The starting design was a 69-residue minibinder that laid a helix and neighbouring strands against the helices and loops of a sensor histidine kinase from Actinomycetes.

Target sequence: ELDHAAAEAGRLIDDLREVAWRIYPSVLDEQGLAAALRGLSAHTVVPLQLDIDLDHEPPPEVAAATYFVVAESVTNAAKHSGAEQVSITVRTTPGTITATVHDNGRGGADPGGAGLTGLRWRVAALDGTLDVHSPTGGPTVLTAELPCAS

Starting binder sequence: HLEVSADASGRVTLYFQSESYSRMLFVRFGLEDYAFRNADRYEWEFRSFEAVDEYGRRVWVLIVIATPR

In silico complex, binder last:
Amino acid sequence: ELDHAAAEAGRLIDDLREVAWRIYPSVLDEQGLAAALRGLSAHTVVPLQLDIDLDHEPPPEVAAATYFVVAESVTNAAKHSGAEQVSITVRTTPGTITATVHDNGRGGADPGGAGLTGLRWRVAALDGTLDVHSPTGGPTVLTAELPCAS
Amino acid sequence: HLEVSADASGRVTLYFQSESYSRMLFVRFGLEDYAFRNADRYEWEFRSFEAVDEYGRRVWVLIVIATPR
Repeated sequence: ELDHAAAEAGRLIDDLREVAWRIYPSVLDEQGLAAALRGLSAHTVVPLQLDIDLDHEPPPEVAAATYFVVAESVTNAAKHSGAEQVSITVRTTPGTITATVHDNGRGGADPGGAGLTGLRWRVAALDGTLDVHSPTGGPTVLTAELPCAS
Repeated sequence: HLEVSADASGRVTLYFQSESYSRMLFVRFGLEDYAFRNADRYEWEFRSFEAVDEYGRRVWVLIVIATPR
């Protein structure tokens, strides 16, 4: 009569540890968001085109969220789209930081799928918005907008 | 520093701390995504706050509790 609850708790513990130990880019703390984003090319098998134009370093929570969304979107493109290139634009405007991730892959991403839903919740937690356009045949374009007030 | 444990009822508590606010947020973001995907199985509580460690250093603490439904 083994404890089913104990086995389930052990699995949950392992899962939570794995999530908590995801690699964190220390360059984000040391050199800021633009440097962290440029570092993505070293860890991605798909070529990245980066266009980063920040008037200032955003607050830490906005910087971390922006990096998280971009990195997850690049991972999704590399794993699922068959894309030959991913283009990333991150720009500030008054009161807002906008990140766009465009891949030239096959499209058809499910806007209501589990992966994109998680990103949407992340952005919404900071009062931002996430828009995804991914028709069958491509391209896939993901746009996140986050409030970035001083 | 990370600690994760369960009690006899199957409630799991995660304690994480870091001198880096952005690192604490990065961990929280991942755990919130996991919690959303598993909200039907667990009730989730998240708390974060600034504290002082045993060496007098300012740290950011994250506590996450998952309670079986």

The binder's strands, through L2, V4, V12, L14, Y42 and W44, covered the target helix running from A9 to A20. The binder's helix reached further, placing F26 by the target loop containing R22 and Y24, F29 against target A64, A65 and F68, and F36 against target T117 and W121. Salt bridges joined binder E32 to target R122 and binder R41 to target E8. All structures and outcomes described here were computed, and remain plausible predictions that no measurement has verified. Each mutant was made from, and compared with, the best design up to that point, called the working design.

The G30->N mutant, in the binder's helix, was set against the starting design, and its predicted binding was found to be indistinguishable. The glycine had only grazed target V19, R22 and R122, and the asparagine likewise skimmed V19, R22 and F68. Its amide formed no hydrogen bond to the target in this setting, which may explain the lack of effect. The swap was not kept.

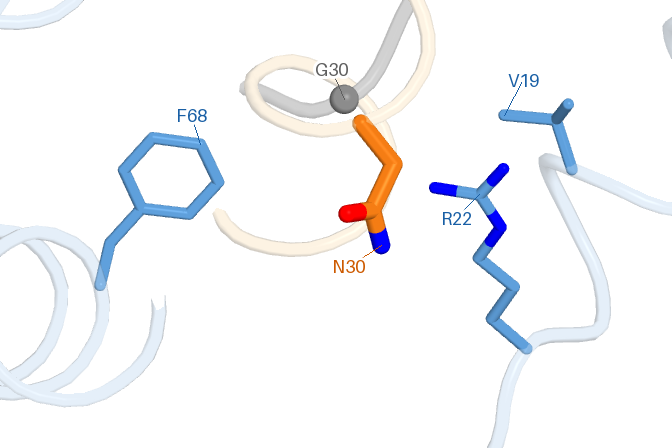
G30->N beside target V19, R22 and F68, with the old side chain gray, the new one orange and target residues blue. The close-ups each come from a single predicted structure, whose polar contacts are dashed; a bond that most other predictions lack is treated as absent in the text.

Following L2->F, in the binder's first strand, modelled binding was essentially unaltered. Leucine had rested against target R17, A20 and W21, whereas phenylalanine met only R17 and A20. The backbone hydrogen bond from binder V4 to target R17 was also lost. The larger ring apparently offered no advantage, and leucine stayed.

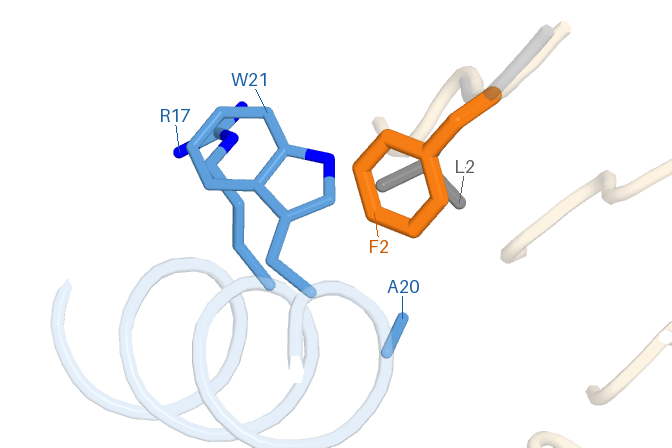
L2->F with target R17, A20 and W21.

The F36->R mutant, further along the binder's helix, was predicted to gain affinity. Phenylalanine had touched target T117 and W121, and arginine retained only W121. Arginine can lie along an indole ring while leaving its charge in water, which may suit this site, although no new salt bridge appeared. Elsewhere, binder Y21 reached target E61, and binder F26 made a backbone hydrogen bond to target R22. This mutant became the working design.

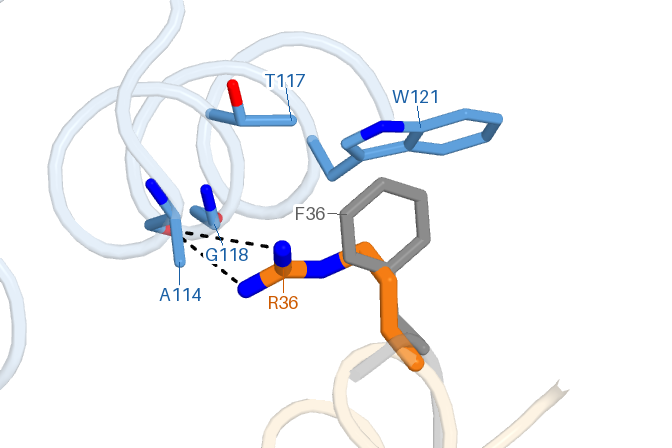
F36->R with target A114, T117, G118 and W121.

R23->Y and E32->Q, made together in the binder's helix, were expected to lower affinity. Tyrosine kept the arginine's contact with target Y24 and added a backbone hydrogen bond to it. Glutamine, however, reduced the salt bridge with target R122 to a hydrogen bond, and binder F26 lost its backbone bond to target R22. Losing the charge pair was a plausible cause, but the swaps were not separated, and both were dropped.

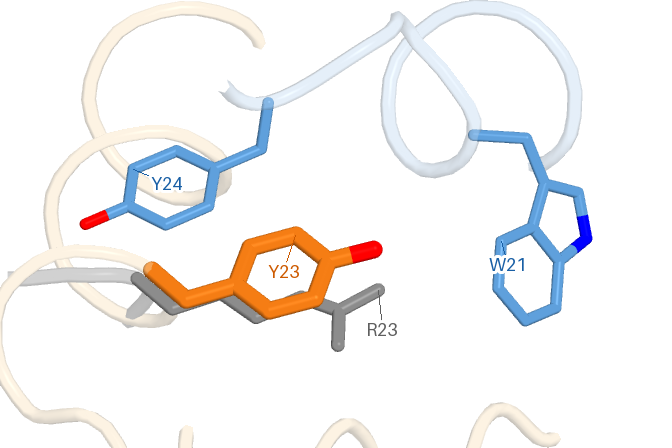
R23->Y with target W21 and Y24.

When the mutant carrying S22->Y and R23->E, at the start of the binder's helix, was compared with the working design, its predicted binding was far superior. The small serine had made only glancing contact, whereas tyrosine spread across target Y24, L28, D29, P60, A63 and A64. Glutamate lay against target Y24 much as arginine had. Binder F26 exchanged target R22 and F68 for L28 and A64, and binder S20 gained a hydrogen bond to target Y24. Filling a largely nonpolar patch with a ring seemed the likeliest explanation, though neither swap was tried alone. Both were carried forward.

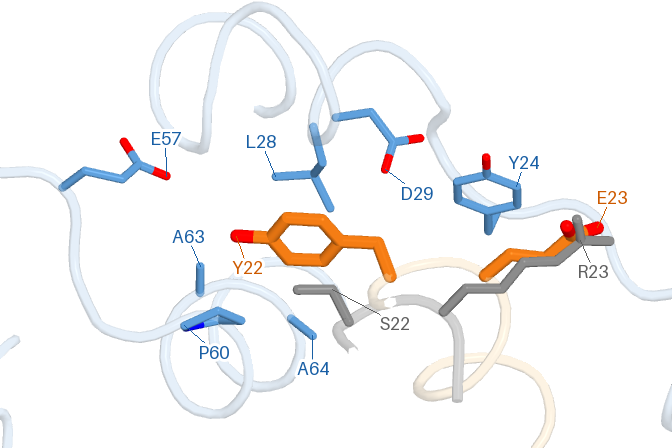
S22->Y and R23->E with target Y24, L28, D29, E57, P60, A63 and A64.

After L2->W, computed binding was sharply reduced. In the working design, leucine touched target R17 and A20; tryptophan kept R17 but traded A20 for W21. The bulky indole may have fitted poorly against the target helix, although so modest a change in contacts did not account for the size of the loss. Leucine was retained.

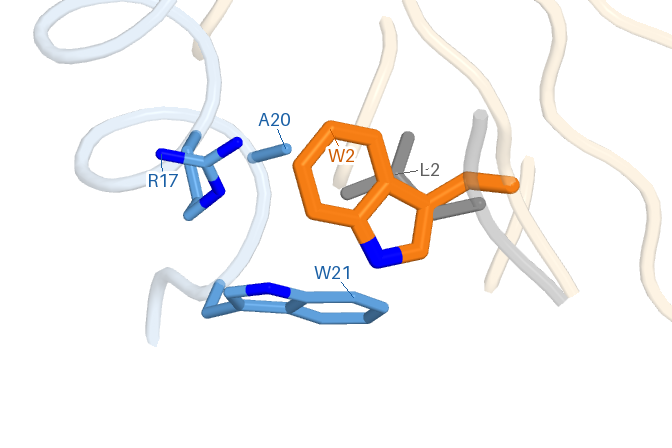
L2->W with target R17, A20 and W21.

The A66->L mutant, in the binder's fourth strand, was predicted to lose much of its affinity. Alanine had just brushed target L12, while leucine pressed against both L12 and L16. Yet binder V12 lost its contact with target I13. Because binder Y34 and W44 already covered those target leucines, the extra bulk may have crowded an occupied space, and the swap was discarded.

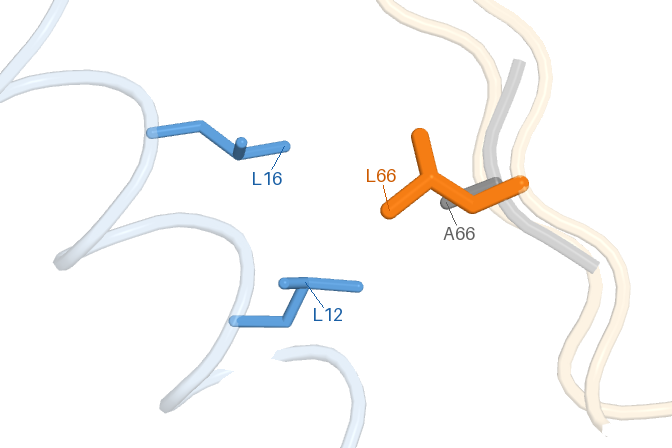
A66->L with target L12 and L16.

Together, F26->K and E32->D in the binder's helix were expected to lower affinity severely. The model could not place this mutant reliably, so its contacts could not be read. Phenylalanine had been lodged among target Y24, P25, L28, A64 and Y67, an unwelcoming setting for a charged lysine. Glutamate had touched target W121 and paired with R122, which the shorter aspartate might struggle to reach. Either swap could have been responsible, and neither was kept.

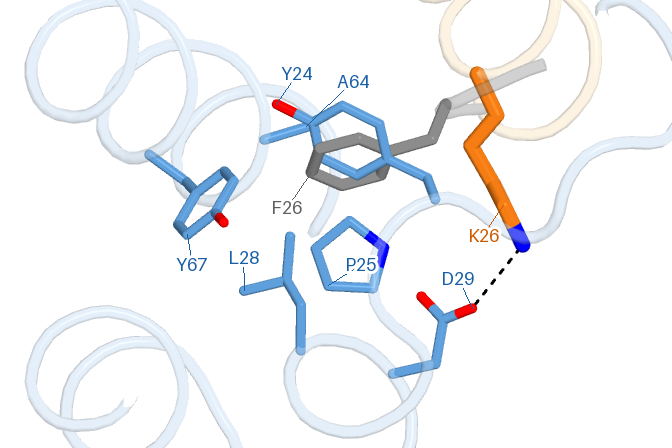
F26->K with target Y24, P25, L28, D29, A64 and Y67.

L2->F was then set against the current working design, and its modelled binding proved inferior. Both side chains touched target R17 and A20, so the contacts left the decline unexplained. The swap had been neutral in the starting design, and neither aromatic residue tried at this position had improved on leucine, which again stayed.

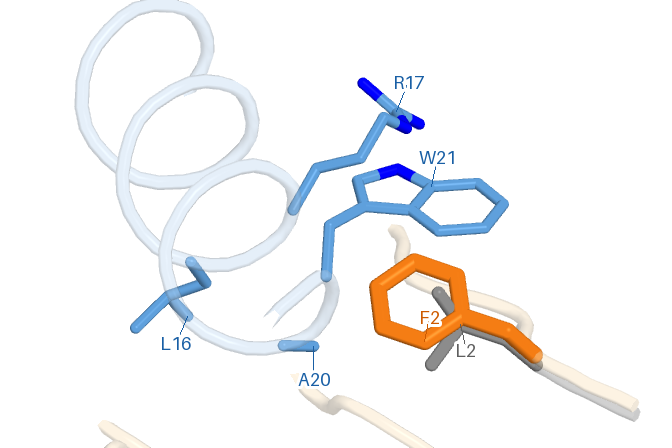
L2->F with target L16, R17, A20 and W21.

Following F29->H and R36->Q, both in the binder's helix, predicted binding fell steeply. Histidine preserved the contacts with target A64, A65 and R122, including the backbone hydrogen bond, and added F68. Glutamine still met target W121. Binder F26, however, shifted from target L28 and A64 towards R22 and F68. A more polar ring may have suited the alanine surface poorly, or tryptophan may have favored arginine's charge, but the paired swaps could not distinguish these possibilities. Both were set aside.

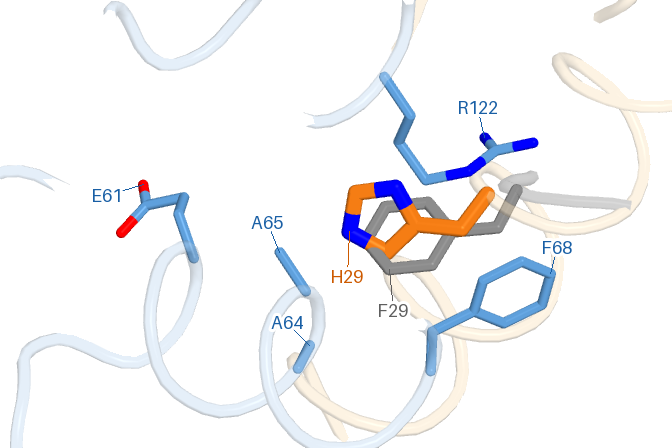
F29->H with target E61, A64, A65, F68 and R122.

The mutant combining A6->F, in the binder's first strand, with L25->P, in its helix, was computed to lose a great deal of affinity. No dependable binding arrangement emerged. Alanine had sat at the fringe of target A9 and I13, and leucine had lain against target P60 and E61. Proline lacks the backbone NH used in helical hydrogen bonds and may have distorted the helix, while phenylalanine may have lacked room. Neither was adopted.

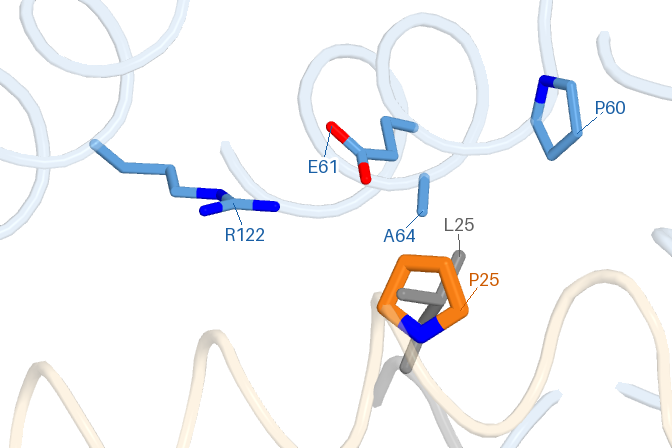
L25->P with target P60, E61, A64 and R122.

F26->V alone was expected to lower affinity greatly. Where the ring had reached target Y24, P25, L28, A64 and Y67, valine touched only Y24. Valine is also hydrophobic, so this pocket appeared to need size and reach as well as a nonpolar side chain. Its branching, which is unfavorable in helices, may have added to the cost. Phenylalanine remained.

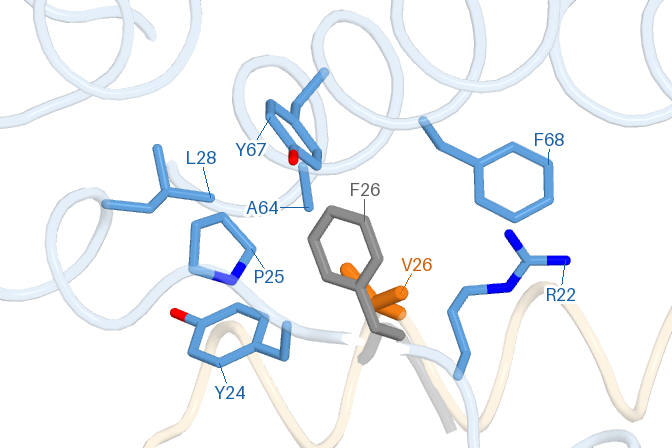
F26->V with target R22, Y24, P25, L28, A64, Y67 and F68.

Compared with the working design, the E23->Q mutant was indistinguishable in predicted binding. Glutamine lay against target Y24 just as glutamate had. This suggested that the negative charge mattered little, consistent with the binder's Y22 having supplied much of the earlier gain, though it did not prove this. Glutamate was left in place.

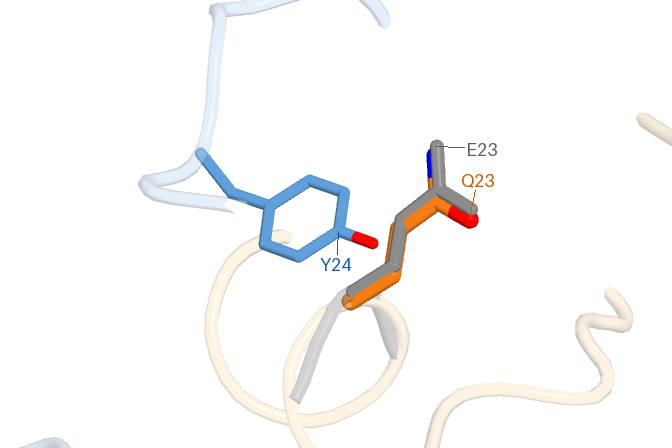
E23->Q with target Y24.

With R37->K, in the binder's helix, modelled binding was about the same. Arginine had by now only a marginal contact with target A114, and lysine had no persistent partner on the target. The position seemed peripheral enough to accept either positive side chain, and the working design was unchanged.

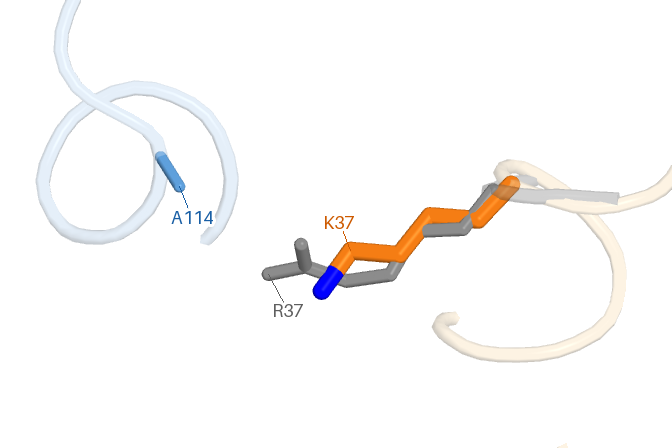
R37->K with target A114.

The mutant with Y22->W and R41->N was predicted to suffer a large loss of affinity, and its position on the target was too uncertain to interpret. Tryptophan may have been too broad for the tyrosine's site among target Y24, L28, D29, P60, A63 and A64. At the other end of the binder's helix, neutral asparagine could not reproduce the salt bridge with target E8. The loss could not be assigned to either swap, and both were rejected.

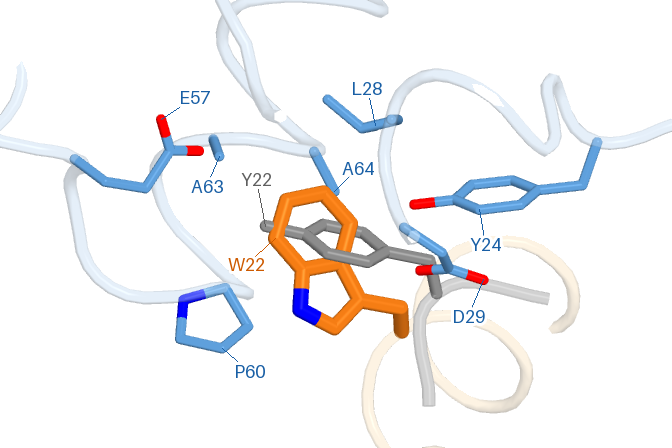
Y22->W with target Y24, L28, D29, E57, P60, A63 and A64.

G30->N, now made in the working design, was expected to raise affinity. Glycine had scarcely reached target V19 and R22, but this time asparagine hydrogen-bonded to the backbone of target A20 and I23 and nestled against A20, R22 and I23. Binder F16 and E23 both gained contact with target W21, while binder S20 and Y22 let go of target Y24. An amide, both donor and acceptor, is well suited to exposed backbone. Since the same swap had been neutral at the outset, the intervening swaps had probably positioned it to form these bonds. It was carried forward.

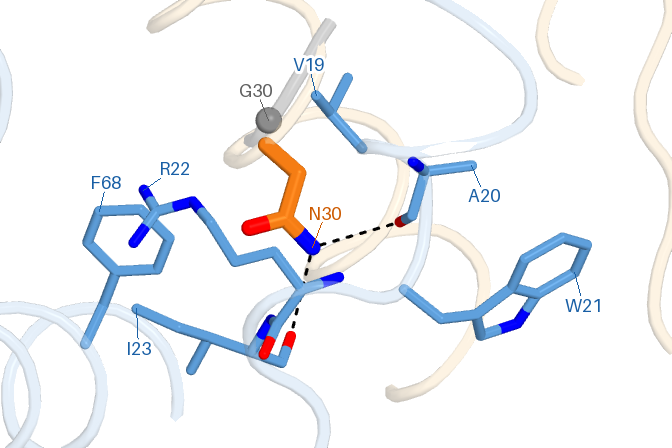
G30->N with target V19, A20, W21, R22, I23 and F68.

The mutant pairing L14->F, in the binder's second strand, with F26->V was set against this new working design, and its computed binding was far inferior. Phenylalanine at position 14 kept target L16 and added A20. Valine again held only target Y24, giving up I23, P25, L28, A64, Y67 and F68. Binder Y22 also lost target A64, and binder N30 lost target R22. F26->V had been very costly alone and could well account for the result, leaving the effect of L14->F unknown. Neither was kept.

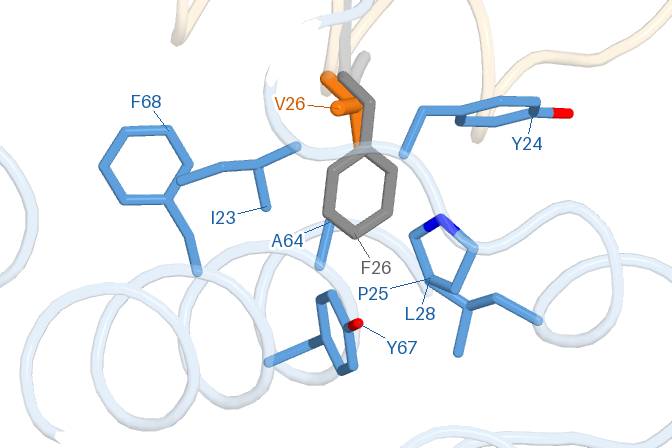
F26->V with target I23, Y24, P25, L28, A64, Y67 and F68.

The best design overall thus carried S22->Y, R23->E, G30->N and F36->R. Its predicted binding was far better than that of the starting design, and its interface was modelled with confidence.

Final binder sequence: HLEVSADASGRVTLYFQSESYYEMLFVRFNLEDYARRNADRYEWEFRSFEAVDEYGRRVWVLIVIATPR

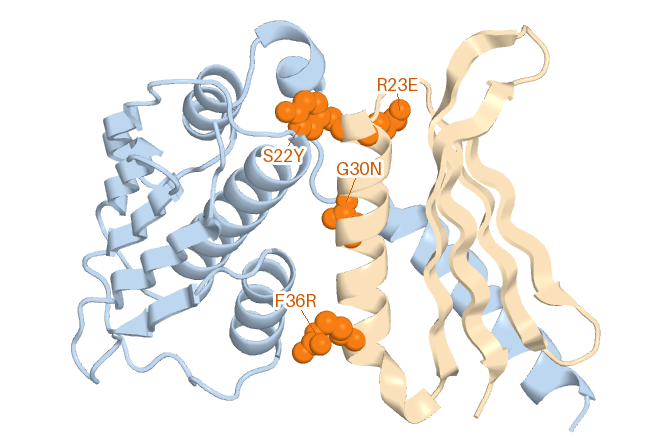
The whole final complex, with the target pale blue, the binder pale orange and the side chains that differ from the start as orange spheres.

Taken together, the predictions favored aromatic side chains at binder positions 22 and 26, covering the target surface around L28, P60, A64 and Y67, with the clearest evidence for phenylalanine at 26. They favored asparagine at 30, provided it could reach the backbone of target A20 and I23, and arginine over phenylalanine at 36, beside target W121. Binder F29 against target A64, A65 and F68, and the salt bridges from binder E32 to target R122 and binder R41 to target E8, appeared worth preserving, although they were altered only in paired swaps. Binder position 23 accepted glutamate or glutamine, and 37 arginine or lysine.

Along the target helix bearing L12, L16 and A20, the predictions favored the existing hydrophobic cover, with leucine at binder position 2 and alanine at 66. The changes to avoid were added bulk at those positions, a small side chain at 26 and, less certainly, a charge at 26 or a proline at 25.